Student: How does an antibody grip a surface that mixes acidic and basic side chains with hydrophobic patches and exposed backbone? The target is a cytoplasmic protein from Paraburkholderia, possibly one domain of it: MSDENYDVDAAVTHLNAHAHADSNGRCAAYVRQALAAGGIVIPQGPAVNYAKNYGPVLREHGFIEVSASELITPRKGDTAVIQPYPGGNVAGHITMYNGQRWVSDFRQNDMWGGPGYRQNKPAYKVYRWQGAQ

The starting Fv, numbered sequentially along each chain, is: VH: EVQLQESGPSLVKPSQTLSLTCSVTGDSITRRSWSWIRKFPGNKLEYMGYIAPNGYTDYHPSLKSRISITRDTSKNQHYLQLSSVTTEDTATYYCANRRMTYWGEGTLVTVSA VL: DIVLTQSPATLSVTPGDSVSLSCRASQSVIGFLHWYQQKSHESPRLLIKYSTILLSGIPSRFSGSGSGTDFTLSINSVETEDFGMYFCQQRESSPYTFGGGTKLEIK

Co-folded model of the target and the binder:
């Protein structure tokens, strides 16, 4: 099986179809299932229990960190990994851009998703798949 | 079954460029990232870098000024070039996929005057 | 760079013994730690990914455990085909690094 055959459109379609209007606290599970629909299967376990830890595994599956200049215009499939902030959920957050908006377990108004992240703006990285086209 | 095979000179003189080829069978190289790893005398392994399907490369910082990983999709091959070699570059060189689930057989390159 | 320290450097055993090989990271790699076997005159072979996940085709006598900085590869009832070098590798952060290896040899 090819390690780098990712169908971004399939991933986004899956995420769009399953996301809710409001968060249910399961952002990592929803994004992981979207990745799987696109052909990237990430094993469950200690490495990926929490959204905040997804960076290294995304890099192994053909994603790279997007530079600040490239973040001006997000692209479909861009995946943000957001660290926790003091007083917030220890798991952090993960969300994928569908071409129009950021989506996780719910349809978000911006990358931050909610007022806690938006006010605190904790450290984050955005990852972009590097496949041919 | 995906198979990888390294080829190239086994002896290179100091200051020359080491050039190796990885030939891939059983899959197209255009859909994968491809890596090079080397093993020094004394069993020390070093991840050298990779090339992604869109041509992006990422290299070990200590090698960045001397390394080039390229590919030729028409030949289903990818390449390692390491310039300005010294005897400290003597190692067995392996090609692999990015997650290192497939490895070539390895080729020993000796750098000696 | 994240340094991985493997111990012991050499482990001499009789077939049938059960063994544990240690890998310690200089800082947390969470669970992004992988184990390879390399027999004489062969290429490395991935045995365990993400600390605990056994690859398809690897015998069930192999297992892995640990998270953070301390990791263990265990072989229950060593067989003659298991002798060789074992390396750990972290892929949490660049540059990816390998441990110095443990040689498993016949007593």
């Amino acid at each position: 099986m090819s390690d780098e055959n990712y169908d971004v459109d399939a991933a986004v379609t899956h995420l769009n179809a399953h996301a809710h209007a409001d968060s249910n606290g399961r952002c990592a599970a929803y994004v992981r299932q979207a990745l799987a629909a696109g052909g990237i299967v990430i094993p469950q376990g200690p490495a990926v229990n929490y959204a905040k830890n997804y960076g290294p595994v995304l890099r192994e599956h053909g994603f790279i960190e997007v530079s600040a200049s490239e973040l001006i215009t997000p692209r479909k499939g861009d995946t943000a990994v957001i660290q926790p902030y003091p007083g917030g959920n220890v798991a952090g957050h993960i969300t994928m851009y569908n071409g129009q908006r950021w989506v996780s377990d719910f349809r978000q108004n911006d990358m931050w998703g909610g007022p806690g992240y938006r006010q605190n703006k904790p450290a984050y990285k955005v990852y972009r798949w590097q496949g041919a086209q | 079954e995906v198979q990888l095979q390294e080829s190239g000179p086994s002896l290179v003189k100091p200051s020359q460029t080491l050039s190796l080829t990885c030939s891939v069978t059983g899959d197209s190289i255009t859909r994968r990232s491809w890596s090079w790893i080397r093993k020094f005398p004394g069993n020390k392994l070093e991840y050298m870098g990779y090339i992604a399907p869109n041509g992006y490369t990422d290299y070990h910082p200590s090698l960045k000024s001397r390394i080039s990983i390229t590919r030729d999709t028409s030949k289903n091959q990818h390449y390692l070039q390491l310039s300005s070699v010294t005897t400290e570059d003597t190692a067995t060189y392996y090609c692999a996929n990015r997650r290192m689930t497939y490895w070539g057989e390895g080729t020993l390159v000796t750098v000696s005057a | 760079d994240i340094v991985l320290t493997q111990s012991p450097a050499t482990l001499s055993v009789t077939p049938g013994d059960s063994v544990s090989l240690s890998c310690r990271a200089s800082q947390s790699v969470i669970g992004f730690l992988h184990w390879y076997q390399q027999k004489s005159h062969e290429s490395p072979r991935l045995l365990i990914k993400y600390s605990t996940i056994l690859l398809s085709g690897i015998p069930s006598r192999f297992s892995g455990s640990g998270s953070g900085t301390d990791f263990t590869l265990s072989i229950n009832s060593v067989e003659t085909e298991d002798f060789g070098m074992y390396f750990c590798q972290q892929r949490e952060s660049s540059p990816y690094t390998f441990g110095g290896g443990t040689k498993l040899e016949i007593k």

Tutor: It has to pair charges, cover hydrophobic groups and satisfy the polar atoms it buries. All structures and binding outcomes here are model predictions, not assay measurements.

Student: What does the first trial, VL Ser94→Leu in CDR-L3, do?

Tutor: It ranks better and becomes the running best. Serine has no steady contact, whereas leucine rests against target Arg59, probably exploiting its hydrocarbon stem. VL Tyr96 also settles against that arginine.

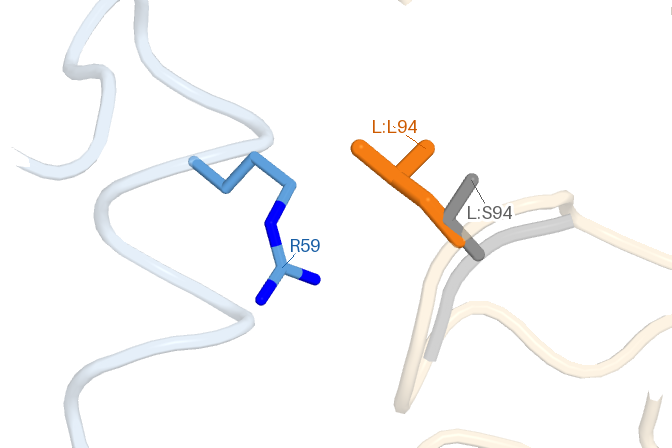
VL Ser94→Leu beside target Arg59, with the old side chain gray, the new one orange and target residues blue. Throughout, dashed lines are the polar contacts of just the one model drawn; only those that persist from model to model count as bonds in the text.

Student: And VH Ser33→His, in CDR-H1?

Tutor: The prediction is about level, so serine stays. Histidine keeps the backbone hydrogen bond to target Glu4 but trades the side-chain bond for contact with Gly62, apparently an even exchange.

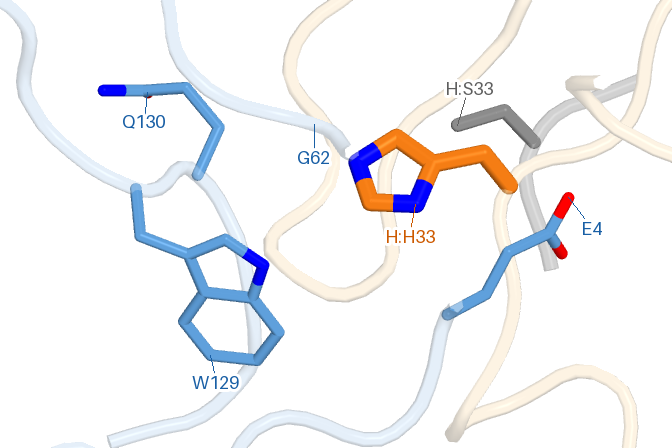
VH Ser33→His with target Glu4, Gly62, Trp129 and Gln130.

Student: What about VH Asn97→Leu, in CDR-H3?

Tutor: It comes out behind in the prediction. Asparagine hydrogen-bonds to target Asp3; leucine cannot, and finds no steady partner. VH Arg99 also loses its bond to the backbone of target Glu60.

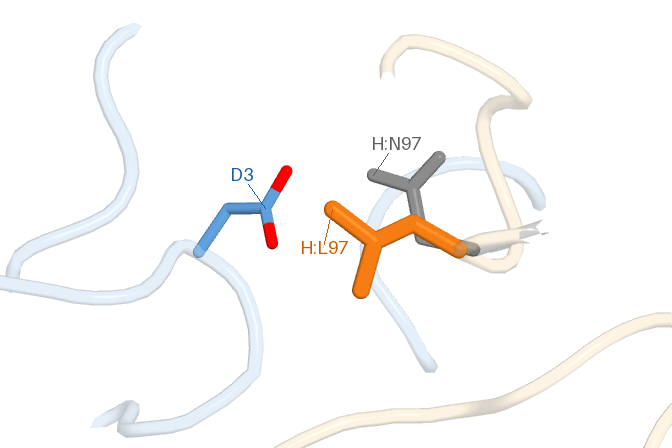
VH Asn97→Leu near target Asp3.

Student: Suppose we combine VH Tyr56→Trp with VL Gly31→Ser/Tyr50→Phe/Leu94→Tyr?

Tutor: That ranks far worse, with no reliable pose. Phenylalanine lacks the hydroxyl through which VL Tyr50 bonds to target Glu60, but the residues touching target Ile64, Ala47 and Arg59 change too, so the cause is unresolved.

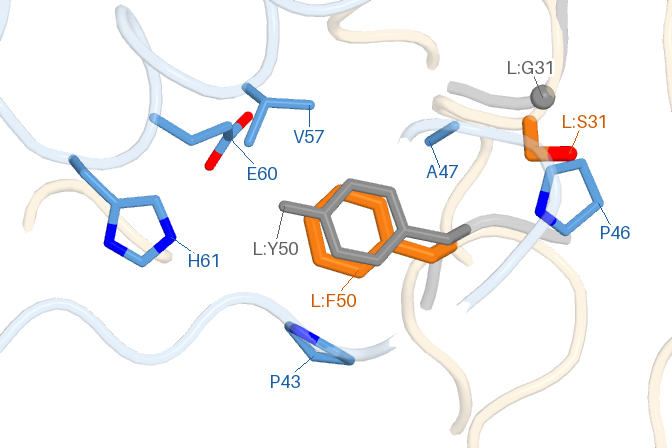
VL Tyr50→Phe/Gly31→Ser with target Pro43, Ala47, Val57 and Glu60.

Student: How does VH Ala52→Leu fare, in CDR-H2?

Tutor: Predicted binding is essentially unchanged, so alanine stays. It only grazes target Gln130, while leucine lies against Gln130 and Ile64. Lost hydrogen bonds, from VH Ser33 to target Glu4 and VL His34 to target Glu60, may offset that.

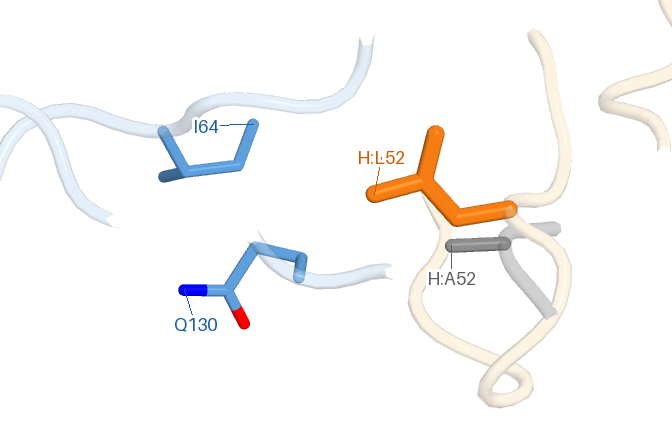
VH Ala52→Leu with target Ile64 and Gln130.

Student: And VL Ile30→Arg, in CDR-L1?

Tutor: It is predicted to bind more weakly. Arginine keeps isoleucine's contact with target Asn53 and adds hydrogen bonds to it and to the Lys52 backbone. Those gains don't explain the result; positive charge near a lysine may be costly.

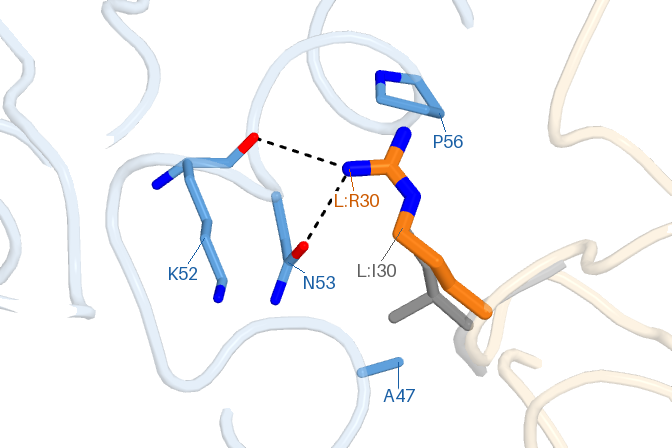
VL Ile30→Arg with target Ala47, Lys52, Asn53 and Pro56.

Student: What happens with VH Ala52→Leu/Pro53→Leu plus VL Ile30→Val/Phe32→Tyr?

Tutor: The set comes out ahead in the prediction and becomes the running best. VL Tyr32 keeps the ring against target Ala47, Pro56 and Val57, and adds hydrogen bonds to the Asn53 and Val57 backbone. VL Val30 touches target Ala47 as well as Asn53. VH Leu52 reaches target Ile64 and Gln130, and VH Leu53 presses on target Glu4 and Gln130, which proline only brushes. No single change can take the credit, and Leu52 alone is neutral.

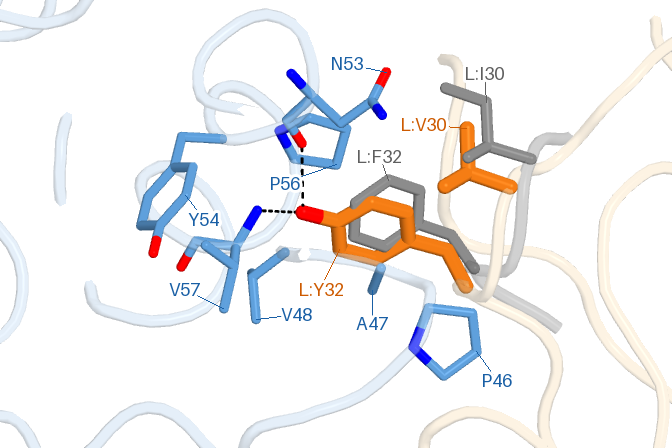
VL Phe32→Tyr/Ile30→Val with target Ala47, Asn53, Pro56 and Val57.

Student: What of VH Tyr56→Glu, in CDR-H2?

Tutor: It is predicted to impair binding greatly. The ring covers target Ile64, whereas glutamate hardly reaches it, and VH Asn54 loses hydrogen bonds to target Gln130. A carboxylate seems ill suited to this hydrophobic spot.

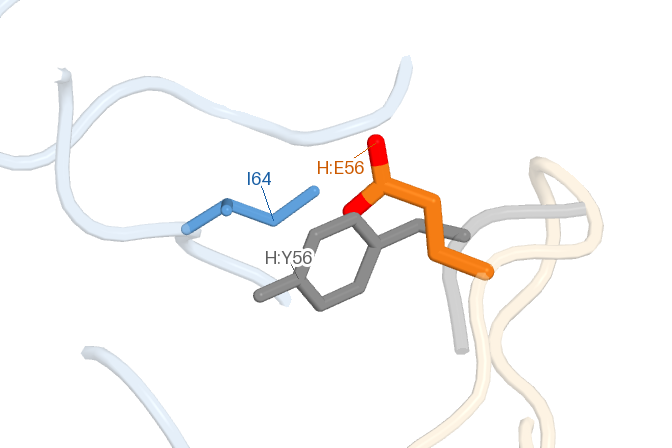
VH Tyr56→Glu beside target Ile64.

Student: Consider VH Asp27→Gln/Arg32→Asn/Ser33→Phe with VL Tyr50→Lys.

Tutor: That falls far behind in the prediction and cannot be placed confidently. It removes the VH Ser33 hydroxyl that bonds to target Glu4, a positive charge near Asp3, and the VL ring over target Pro43 and Val57. Any could matter.

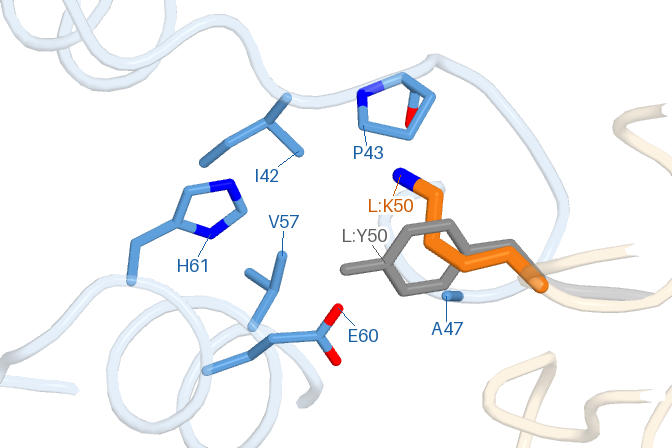
VL Tyr50→Lys laid onto the earlier design's pose, with target Pro43, Val57 and Glu60.

Student: And VH Arg98→Leu, in CDR-H3?

Tutor: It is predicted to improve binding and is carried forward. Arginine forms a salt bridge with target Glu4 and bonds to the Arg59 and Glu60 backbone; leucine simply lies against Glu60. The contacts alone don't account for the gain. Perhaps burying arginine costs more than its bonds repay.

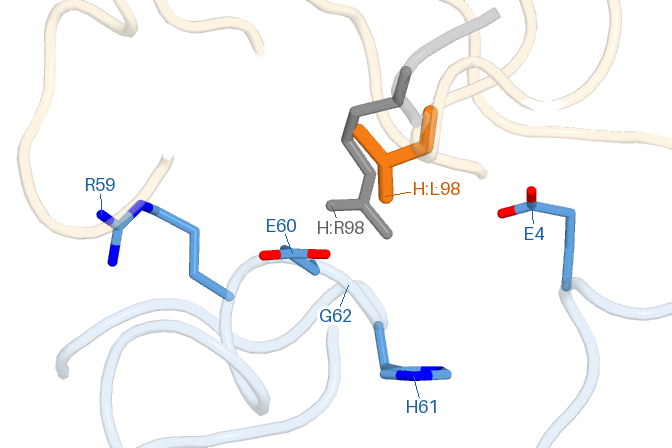
VH Arg98→Leu with target Glu4, Arg59, Glu60 and His61.

Student: How about VH Tyr56→Phe with VL Tyr50→Lys/Arg91→Lys/Ser93→Lys?

Tutor: It ranks much worse, and no dependable pose emerges. VL Tyr50 and Arg91 both hold target Glu60. Lysines keep or add positive charge there but offer neither the ring nor arginine's geometry, though their effects can't be separated from the other changes.

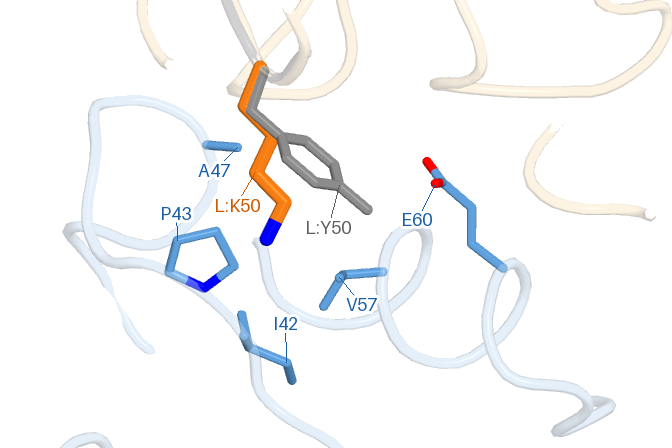
VL Tyr50→Lys laid onto the earlier design's pose, near target Pro43, Val57 and Glu60.

Student: What about VH Tyr50→Ile/Tyr56→Phe with VL Tyr32→Ser/Ile53→Arg?

Tutor: Predicted binding is far weaker, with the pose uncertain. Serine is probably too small to replace VL Tyr32 across target Ala47, Pro56 and Val57, and arginine puts charge where VL Ile53 meets target Pro43. The VH changes may also contribute.

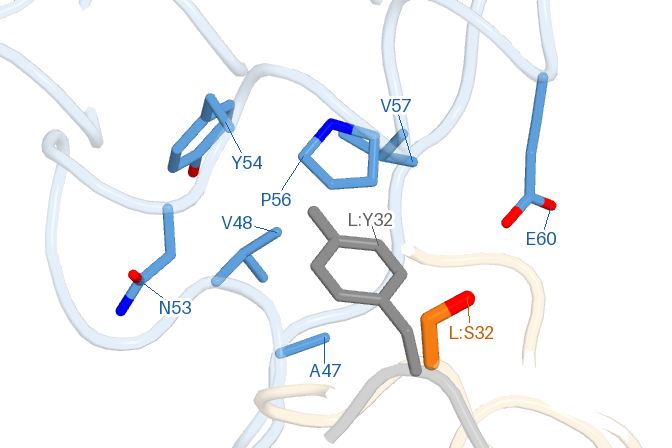
VL Tyr32→Ser laid onto the earlier design's pose, with target Ala47, Pro56 and Val57.

Student: And VL Tyr50→Asp by itself, in CDR-L2?

Tutor: It ranks far worse, without a trustworthy pose. Tyrosine covers target Pro43 and Val57 and hydrogen-bonds to Glu60. Aspartate would expose that patch and probably repel the glutamate.

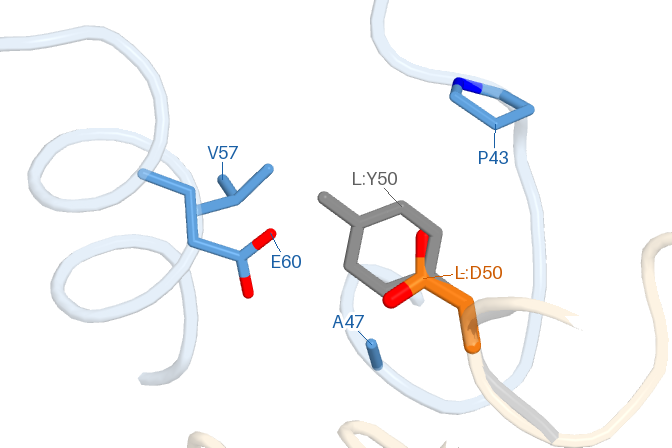
VL Tyr50→Asp laid onto the earlier design's pose, with target Pro43, Val57 and Glu60.

Student: What does VH Tyr50→Ser/Leu53→Gly with VL Ser51→Thr/Arg91→Tyr give?

Tutor: It comes out far behind in the prediction. VL Tyr91 touches target Pro56 and Glu60 but forfeits arginine's salt bridge to Glu60. VH Gly53 gives up leucine's packing against target Glu4 and Gly131, and the other changes remove only faint contacts. Both larger losses are plausible causes.

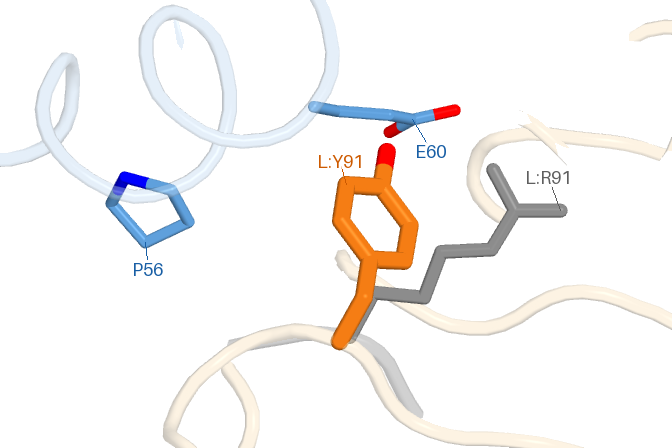
VL Arg91→Tyr with target Pro56 and Glu60.

Student: Which design is best overall?

Tutor: The one carrying VH Ala52→Leu/Pro53→Leu/Arg98→Leu and VL Ile30→Val/Phe32→Tyr/Ser94→Leu. It ranks far better than the start, with a confidently predicted interface: VH: EVQLQESGPSLVKPSQTLSLTCSVTGDSITRRSWSWIRKFPGNKLEYMGYILLNGYTDYHPSLKSRISITRDTSKNQHYLQLSSVTTEDTATYYCANLRMTYWGEGTLVTVSA VL: DIVLTQSPATLSVTPGDSVSLSCRASQSVVGYLHWYQQKSHESPRLLIKYSTILLSGIPSRFSGSGSGTDFTLSINSVETEDFGMYFCQQRESLPYTFGGGTKLEIK

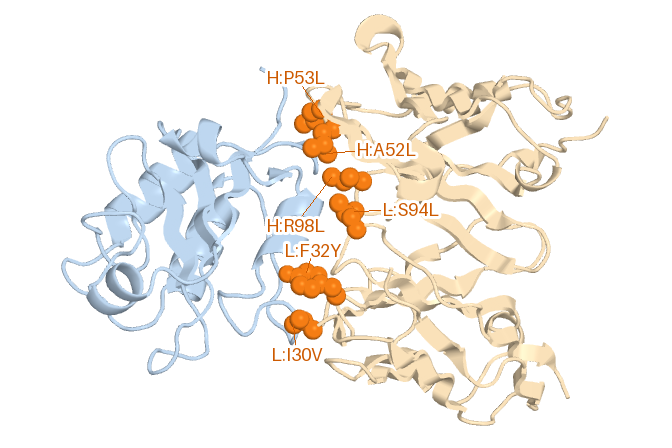
The final complex, target pale blue and binder pale orange, with side chains that differ from the start as orange spheres.

Student: So what does this target want?

Tutor: The predictions favor polar partners for its acids: VL Tyr50 and Arg91 at Glu60, VH Arg32 and Arg99 at Asp3, and VH Ser33 at Glu4. They favor rings on its hydrophobic patches: VL Tyr32 and Tyr50 around Pro43, Pro56 and Val57, and VH Tyr56 on Ile64. Leucines at VL 94 and VH 98 suit the flanks of target Arg59 and Glu60, while VH Asn54 pairs with the target's Gln130 backbone.

They disfavor acids at VL 50 or VH 56, arginine at VL 30 and leucine at VH 97. Every variant replacing VL Tyr50 loses its confident pose, although only aspartate is tested alone. Extra hydrogen bonds do not by themselves make a design rank better.